Substitutions in a nanobody against a DUF3108 protein

The target is a DUF3108 domain-containing protein from Pseudaestuariivita atlantica.

Target sequence: MALMTLILLGTGAEAASEKARFDVYLQGQKQGDLRVQGREKGAKYSAELRLKIKGDMPFTVEAKVQGQLVDAAYVPVKYTEKRTDADGKTGVTITYPEADGPPSVARRGEAAPHWLMPEAGTGLADPATVLWQLMQSRLPEAACNLDLRMFDGARILRLRTLEPAPRGPSITCNGNLFREKGFSDEELEVFDIVNFVIEYAPVRGGLMQTSRINLDLPQGRVILVRR

Starting nanobody, numbered sequentially along the chain: QVQLQESGGGLVQAGGSLRLSCAASGRTSGIFAMGWFRQAPGKEREFVAAIFLNIDRINYADSVKGRFTISRDNAKNTVYLQMNSLKPEDTAVYYCAAIVWTGRLTPTFYWGQGTQVTVSS

Predicted complex (target, then binder):
């Protein structure tokens, strides 16, 4: 009884934090890095992302979210995104209501005519919440079990993974990223789906972590390699 | 910033063939796809075909699959549309498009002036 009491008192989770860094390769050349950090404490979570791309058209994206964990579901409260490139700075803020209802969207920069109104984001998570769910360490049974939609303030995308395949000590899954809404007709007619492969590698404690992501973007082949 | 020069349109009998060309010049480093759209009188512009420059992917509209072939000359930033088994329904102005990504959410489409294709019955 005393030992069980001490174990229970000592196993209370104060905070969980994880950092990941990926080298970003475009067409076989290292062109940048992606940094992802997530933190979960009690019924709250936060995530931060920083993408830096070098080369002929360099840019950075910094994104962060804070939100709540409700029955293991990620429920965002506020998302901010800032982009810097050769043409200047743009950004978006998505603010979610405490009750059911649509988010509000505040934007720095001009919008495109085909982008969705904020009401379209009702019940959908932001991109940082989705990427944190993709990138965090997980049990082997949970690898490749993704079906996530995101609202980026203008558009809706859906990320799905197929059945896992073992590869040595790792697990791989094929996946699809669908462009669902908020894209021009021309964009959708030219392409509407991105195929990707995600690999999870074993780490201490019986967990799997994202080690590599290959995407065939329209712009070119992208490889994320964990460091 | 991208200029597109189209050629190869004209008048052809049904069942015949034409080959369209489109050369891109100017600031071409950000082009990731090139393709063709068409617009018949009184109709909206519709997609015909696209070829991706940095991945192995080609897309066709259903109405032209098996009859039209898009190809590229890697050295010249030039795309071609081989149009076989032409039908009167293929009569339209054909526009070349170059699709440029600058790292923003929405790519930029550049359009040619268009070239007339007329298929007589």
């Amino acid at each position: 009884m005393a030992l069980m009491t001490l174990i229970l008192l000592g196993t209370g989770a104060e905070a969980a934090s994880e950092k990941a860094r990926f080298d970003v390769y475009l067409q076989g050349q290292k062109q940048g890095d992606l940094r992802v950090q997530g933190r979960e404490k009690g019924a709250k979570y936060s995530a931060e992302l920083r993408l830096k791309i070098k080369g002929d058209m360099p840019f950075t994206v910094e994104a962060k979210v804070q939100g709540q964990l409700v029955d293991a579901a990620y429920v965002p409260v506020k998302y901010t995104e800032k982009r810097t490139d050769a043409d200047g700075k743009t950004g978006v803020t998505i603010t979610y209501p405490e009750a059911d209802g649509p988010p509000s969207v505040a934007r720095r920069g001009e919008a495109a005519p085909h982008w969705l109104m904020p009401e379209a984001g009702t019940g959908l998570a932001d991109p940082a919440t989705v990427l944190w769910q993709l990138m965090q360490s997980r049990l082997p049974e949970a690898a490749c079990n993704l079906d996530l939609r995101m609202f980026d303030g203008a558009r809706i995308l859906r990320l799905r993974t197929l059945e896992p395949a073992p590869r040595g000590p790792s697990i791989t899954c094929n996946g699809n990223l669908f462009r669902e809404k908020g894209f021009s007709d021309e964009e959708l007619e030219v392409f509407d789906i991105v195929n990707f492969v995600i690999e999870y590698a074993p780490v201490r404690g019986g967990l799997m972590q994202t080690s590599r992501i290959n995407l065939d973007l329209p712009q070119g082949r992208v490889i994320l390699v964990r460091r | 910033q991208v200029q597109l020069q189209e050629s190869g349109g004209g008048l052809v009998q049904a069942g015949g063939s034409l080959r369209l060309s489109c050369a891109a010049s100017g600031r071409t480093s950000g082009i990731f796809a090139m393709g063709w759209f068409r617009q018949a009188p009184g109709k909206e512009r519709e997609f015909v075909a696209a070829i991706f420059l940095n991945i192995d992917r080609i897309n066709y509209a259903d109405s032209v699959k098996g009859r039209f072939t898009i190809s590229r000359d890697n050295a010249k930033n030039t795309v071609y549309l081989q149009m076989n088994s032409l039908k009167p329904e293929d009569t339209a102005v054909y526009y070349c498009a170059a699709i440029v990504w600058t790292g923003r959410l929405t790519p930029t489409f550049y359009w040619g002036q268009g070239t007339q294709v007329t298929v007589s019955s």

All structures, and all judgments of whether binding rises, falls or holds, are computed rather than measured.

The first trial makes the substitution T102→D in the binder's CDR3, where threonine rests against target M57. The variant is predicted to bind far more loosely, and it is dropped. No reliable pose emerges, but a carboxylate is plausibly a poor neighbor for a nonpolar methionine.

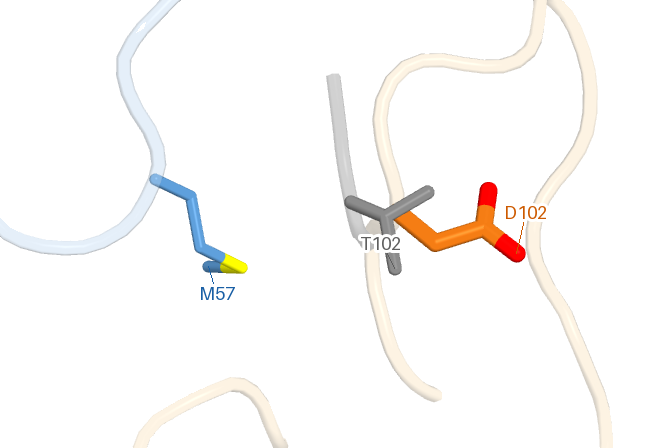
T102→D near target M57, overlaid on the earlier pose, with the old side chain gray, the new one orange and target residues blue. These views use one predicted model apiece and draw its polar contacts as dashes; some don't hold up in repeat predictions, and the text doesn't count them.

The second trial is P107→D, at a CDR3 proline lying against target E187. Adding it should make binding much tighter, and the variant becomes the best design so far. The aspartate forms a salt bridge with target R179, and its backbone hydrogen-bonds to E187. Proline has neither a charge nor a backbone NH, and these gains probably outweigh repulsion from E187.

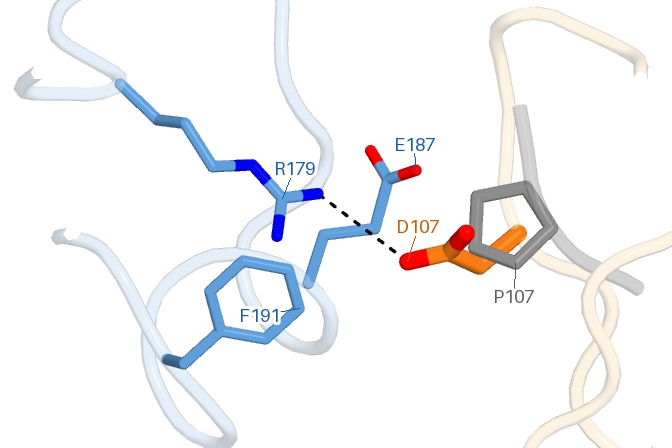
P107→D with target R179, E187 and F191.

Next comes L105→G in CDR3. The leucine touches target E110, W115 and R155, and its backbone hydrogen-bonds to E110 and R155. Predicted binding is essentially unchanged, so the substitution is set aside. Glycine keeps only the bond to R155, suggesting that the leucine side chain contributes little.

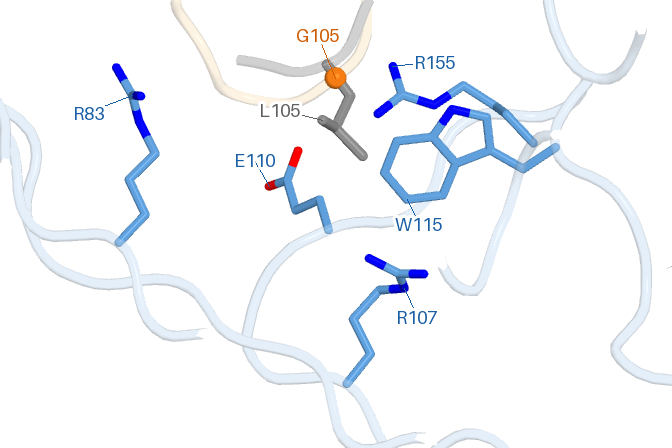
L105→G with target R83, E110, W115 and R155.

The fourth trial combines F52→L, L105→G and T106→D. In CDR2, F52 contacts target V190, F191 and P218, while in CDR3, L105 sits as before and T106 hydrogen-bonds to target H114 and W115. The variant is predicted to outperform the best design so far, and all three substitutions are carried forward. L52 still touches F191, G105 keeps its bond to R155, and D106 bonds to H114 while forming a salt bridge with R155. That charge pair is an attractive explanation, but neither T106→D nor F52→L is tested alone.

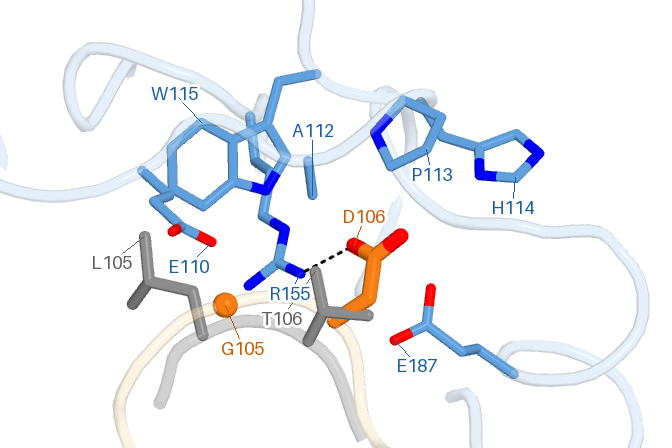
T106→D and L105→G with target H114, W115, R155 and E187.

The fifth trial, D107→R, reverses the charge paired with target R179. The computed verdict is strongly unfavorable, and aspartate stays. Arginine now faces another arginine, the pose shifts, and binder D106 loses its bonds to target H114 and R155. Although acidic E187 is also close, R179 appears to dictate which charge suits this position.

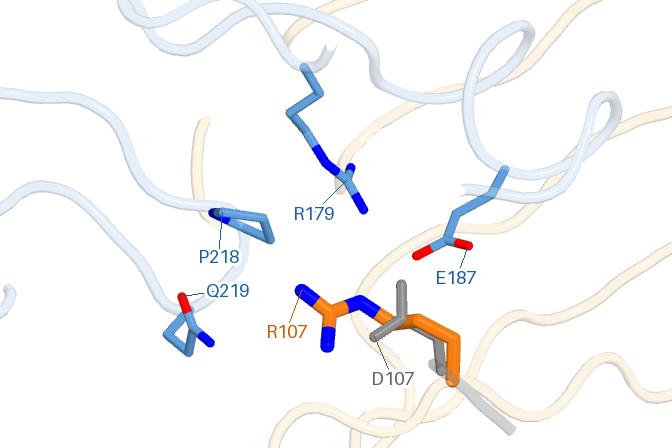
D107→R with target R179 and E187.

The sixth trial is G103→T, at a CDR3 glycine that only grazes target R83. With threonine in place, the binder is expected to hold the target much more loosely, and glycine is retained. The variant has no dependable pose to inspect. One possibility is that a side chain branching next to the backbone hinders the loop's conformation.

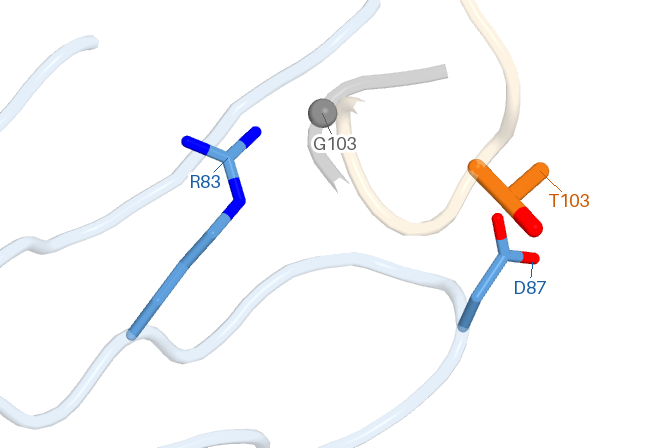
G103→T near target R83 and D87, overlaid on the earlier pose.

The seventh trial joins G103→D, R104→A and D107→N. Besides the light contact of G103, this involves the salt bridges from R104 to target D85 and from D107 to target R179. Together the substitutions should make binding far weaker, and none is kept. Both bridges disappear, and D103 lands near the target's acidic D85 and D87. Each change plausibly worsens the charge match, though their shares cannot be separated.

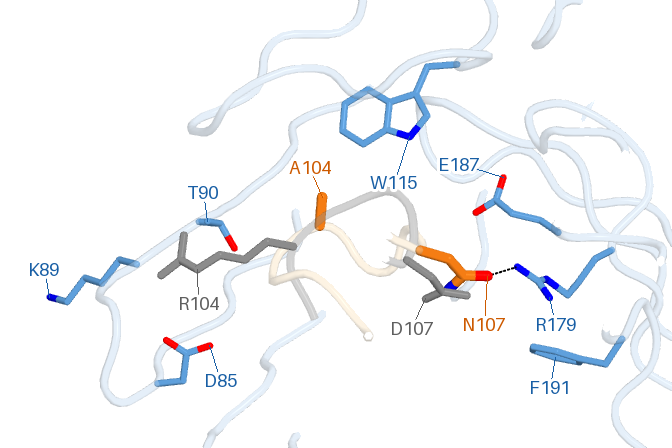
R104→A and D107→N with target D85, W115, R179 and E187.

The eighth trial makes F32→M, R57→S and G105→N. F32 in CDR1 lies against target P218, R57 in CDR2 touches target F191 and bonds to the backbone of I193, and G105 bonds to target R155. When these enter the best design so far, predicted binding falls sharply, so they are discarded. Without a credible pose, the loss cannot be traced to any one of them.

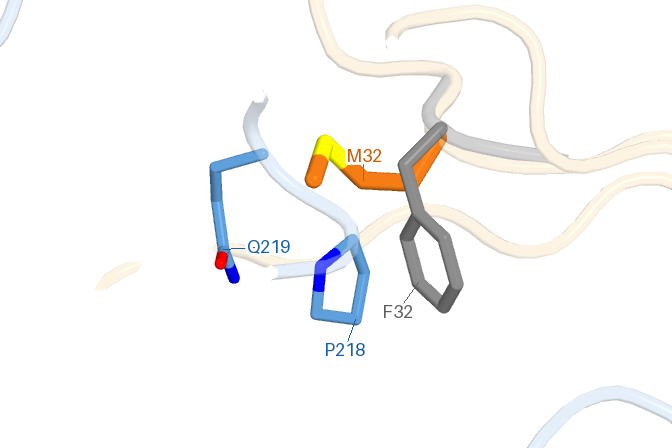
F32→M near target P218 and Q219, overlaid on the earlier pose.

The ninth trial is N54→Q in CDR2. The asparagine touches target Q219 and hydrogen-bonds to the backbone of target P218, while its own backbone bonds to target Q27. The variant is predicted to perform on par with the best design so far and is not adopted. Glutamine keeps the Q27 and Q219 contacts but loses the P218 bond, apparently at little cost.

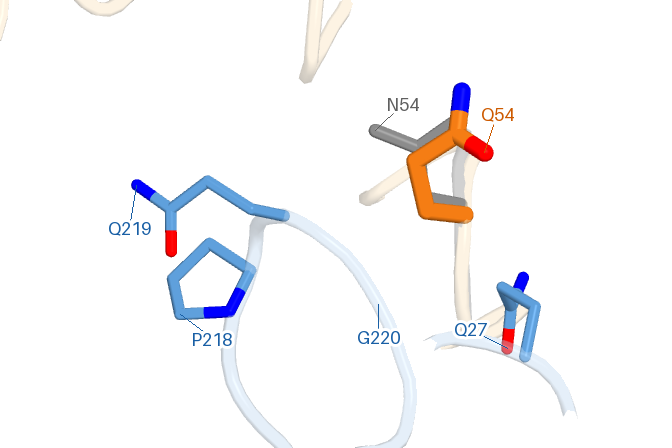
N54→Q with target Q27, P218 and Q219.

The tenth trial, N54→Y, puts an aromatic ring in place of the same asparagine. The computed effect is neutral, and asparagine remains. Tyrosine retains only the contact with target Q219, which suggests that the site has room for bulk and depends little on the asparagine's hydrogen bonds.

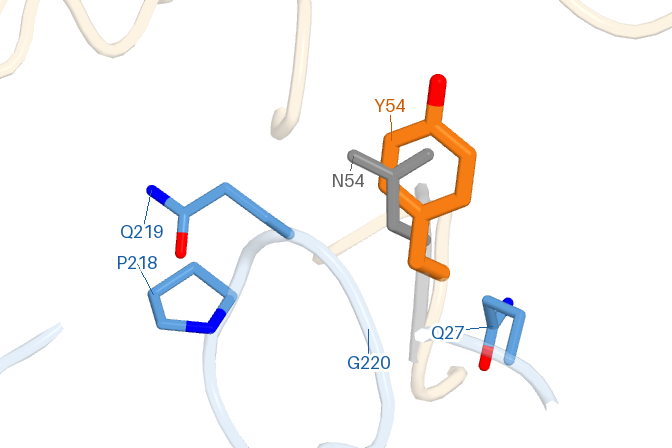
N54→Y with target Q27, P218 and Q219.

The eleventh trial is I99→E, at a CDR3 residue that sits against target V190. The variant is predicted to bind far more loosely and is rejected. Glutamate gains a salt bridge to target R179, but it gives up the V190 contact and approaches acidic E187. The new bridge probably cannot repay both lost hydrophobic packing and added repulsion.

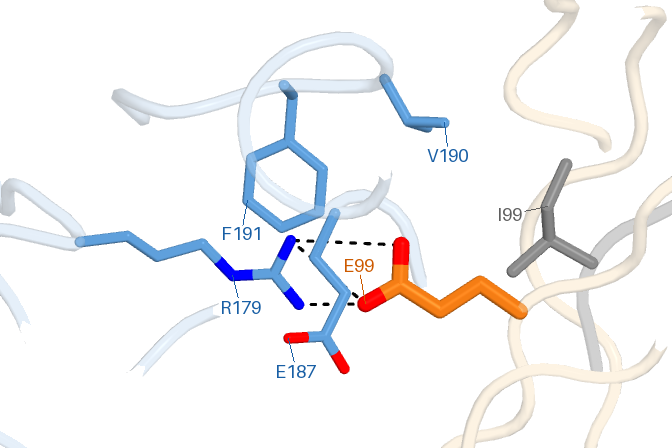
I99→E with target R179, E187, V190 and F191.

The twelfth trial, G103→F, returns to the glycine beside target R83. Adding phenylalanine should make no real difference to binding, and it is not kept. The ring settles against target F59, V61 and R83, while binder G105 loses its bond to R155, so gain and loss may cancel. Size alone is therefore unlikely to explain the earlier threonine result.

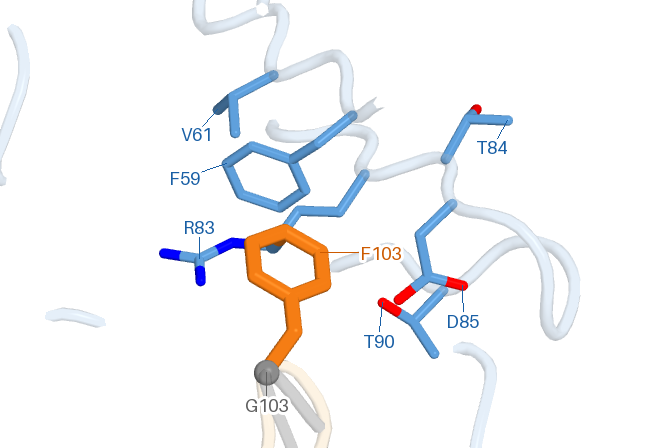
G103→F with target F59, V61 and R83.

The thirteenth trial combines A50→V, N54→H and N59→I in CDR2. A50 touches target V190, N59 bonds to that residue's backbone, and N54 contacts target Q27, P218 and Q219. Modelled binding is greatly weakened, and the set is dropped. V50 makes no stable contact, H54 touches only Q219, and I59 merely brushes V190. Binder L52 and R57 also lose contacts, so the bulkier residues may unseat CDR2.

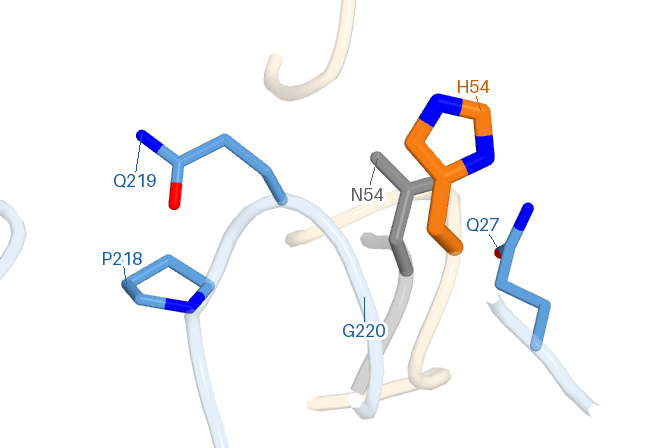
N54→H with target Q27, P218 and Q219.

The fourteenth trial takes N54→H alone, replacing the same asparagine. The variant is predicted to match the best design so far, which stays in place. Histidine keeps the backbone bond to target Q27 and the contact with Q219. The previous loss thus probably comes from A50→V, N59→I or the combination.

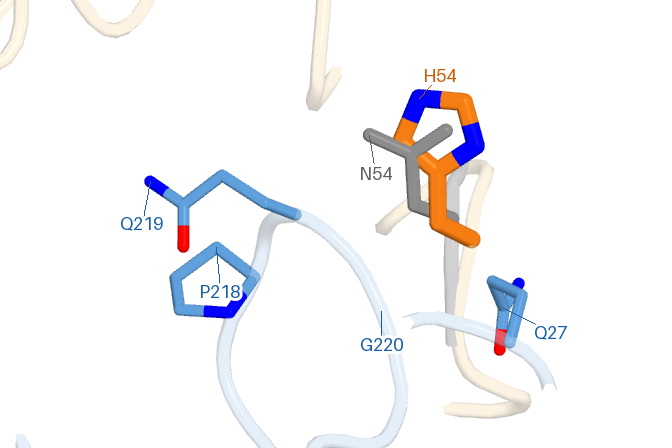
N54→H with target Q27, Q219 and G220.

The fifteenth trial makes I55→G, R104→V and G105→P. I55 in CDR2 rests on target D216 and G220, R104 pairs with target D85, and G105 bonds to target R155. The prediction is strongly unfavorable, and all three are discarded. P105 preserves the R155 bond, but G55 has no lasting contact and V104 only skims target R83. Lost packing and the lost salt bridge are both plausible causes.

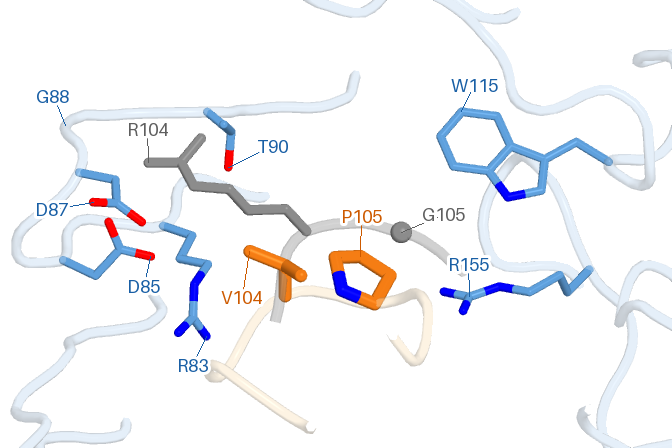
R104→V and G105→P with target R83, D85 and R155.

The sixteenth trial is I55→N, which replaces only the isoleucine lying on target D216 and G220. The variant is expected to bind more loosely, so isoleucine stays. Asparagine hydrogen-bonds to D216, but a polar bond that competes with water seems a poor exchange for nonpolar packing.

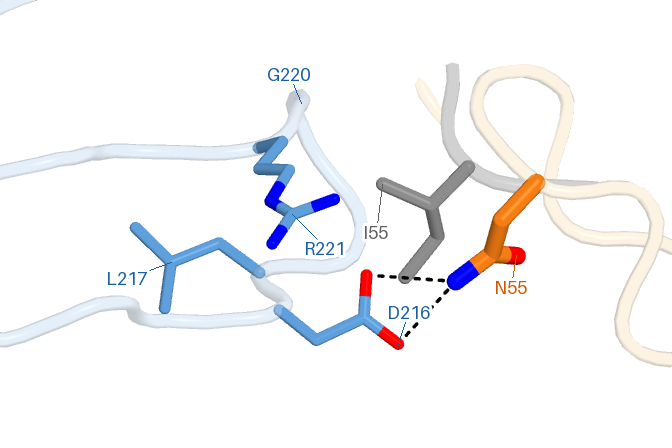
I55→N with target D216, L217 and G220.

The seventeenth trial, N54→G, removes the side chain beside target P218 and Q219. This should make binding tighter, and the variant becomes the best design so far. G54 forms a backbone-to-backbone hydrogen bond with P218, while binder F32 gains contact with target F191 and Q219, and binder L52 with P218. Those packing gains also appear in weaker variants, so they cannot be the whole reason. Since glutamine, tyrosine and histidine are all neutral, glycine's backbone freedom may be what lets the loop fit better.

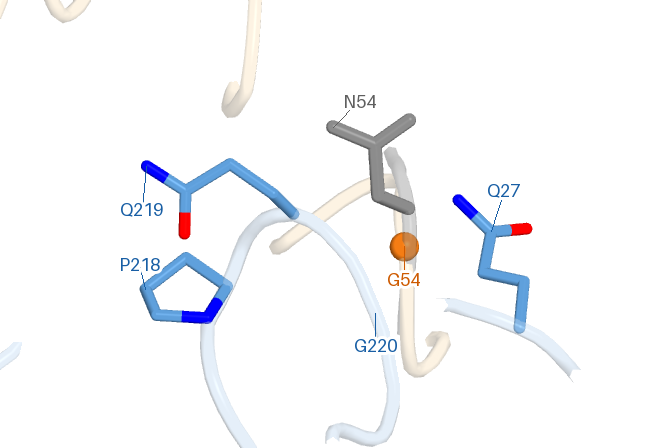
N54→G with target Q27, P218, Q219 and G220.

The best design overall carries F52→L, N54→G, L105→G, T106→D and P107→D, and is predicted to bind far more tightly than the starting nanobody.

Final sequence: QVQLQESGGGLVQAGGSLRLSCAASGRTSGIFAMGWFRQAPGKEREFVAAILLGIDRINYADSVKGRFTISRDNAKNTVYLQMNSLKPEDTAVYYCAAIVWTGRGDDTFYWGQGTQVTVSS

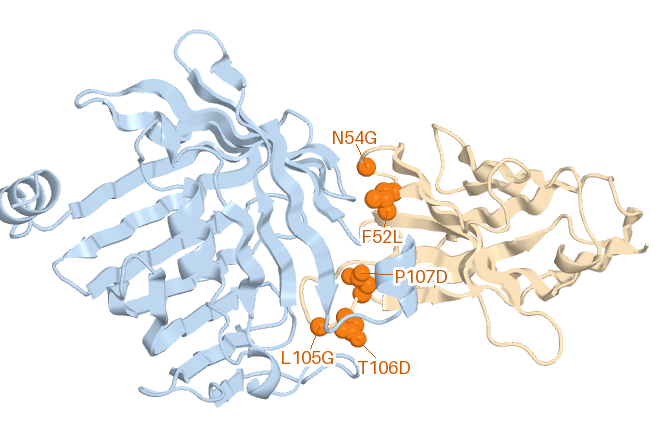
The final complex, with the target pale blue, the binder pale orange and the side chains that differ from the start as orange spheres.

Against this target, the predictions favor a CDR3 whose charges complement their neighbors. The clearest case is aspartate at binder position 107, facing target R179. Aspartate at 106 facing target R155 and arginine at 104 facing target D85 fit the same pattern, though both are changed only in combinations. The predictions also favor nonpolar contact with target V190, F191 and the stretch from D216 to G220. Isoleucines at binder positions 99 and 55 have the most direct support, with F32, L52 and F109 adding to that surface. Position 54 tolerates larger residues but does best with glycine, 105 can do without its leucine, and 103 accepts glycine or phenylalanine. The changes to avoid are a positive charge at 107, an acid at 99 or 102, threonine at 103, and trading the packing at 55 for a hydrogen bond.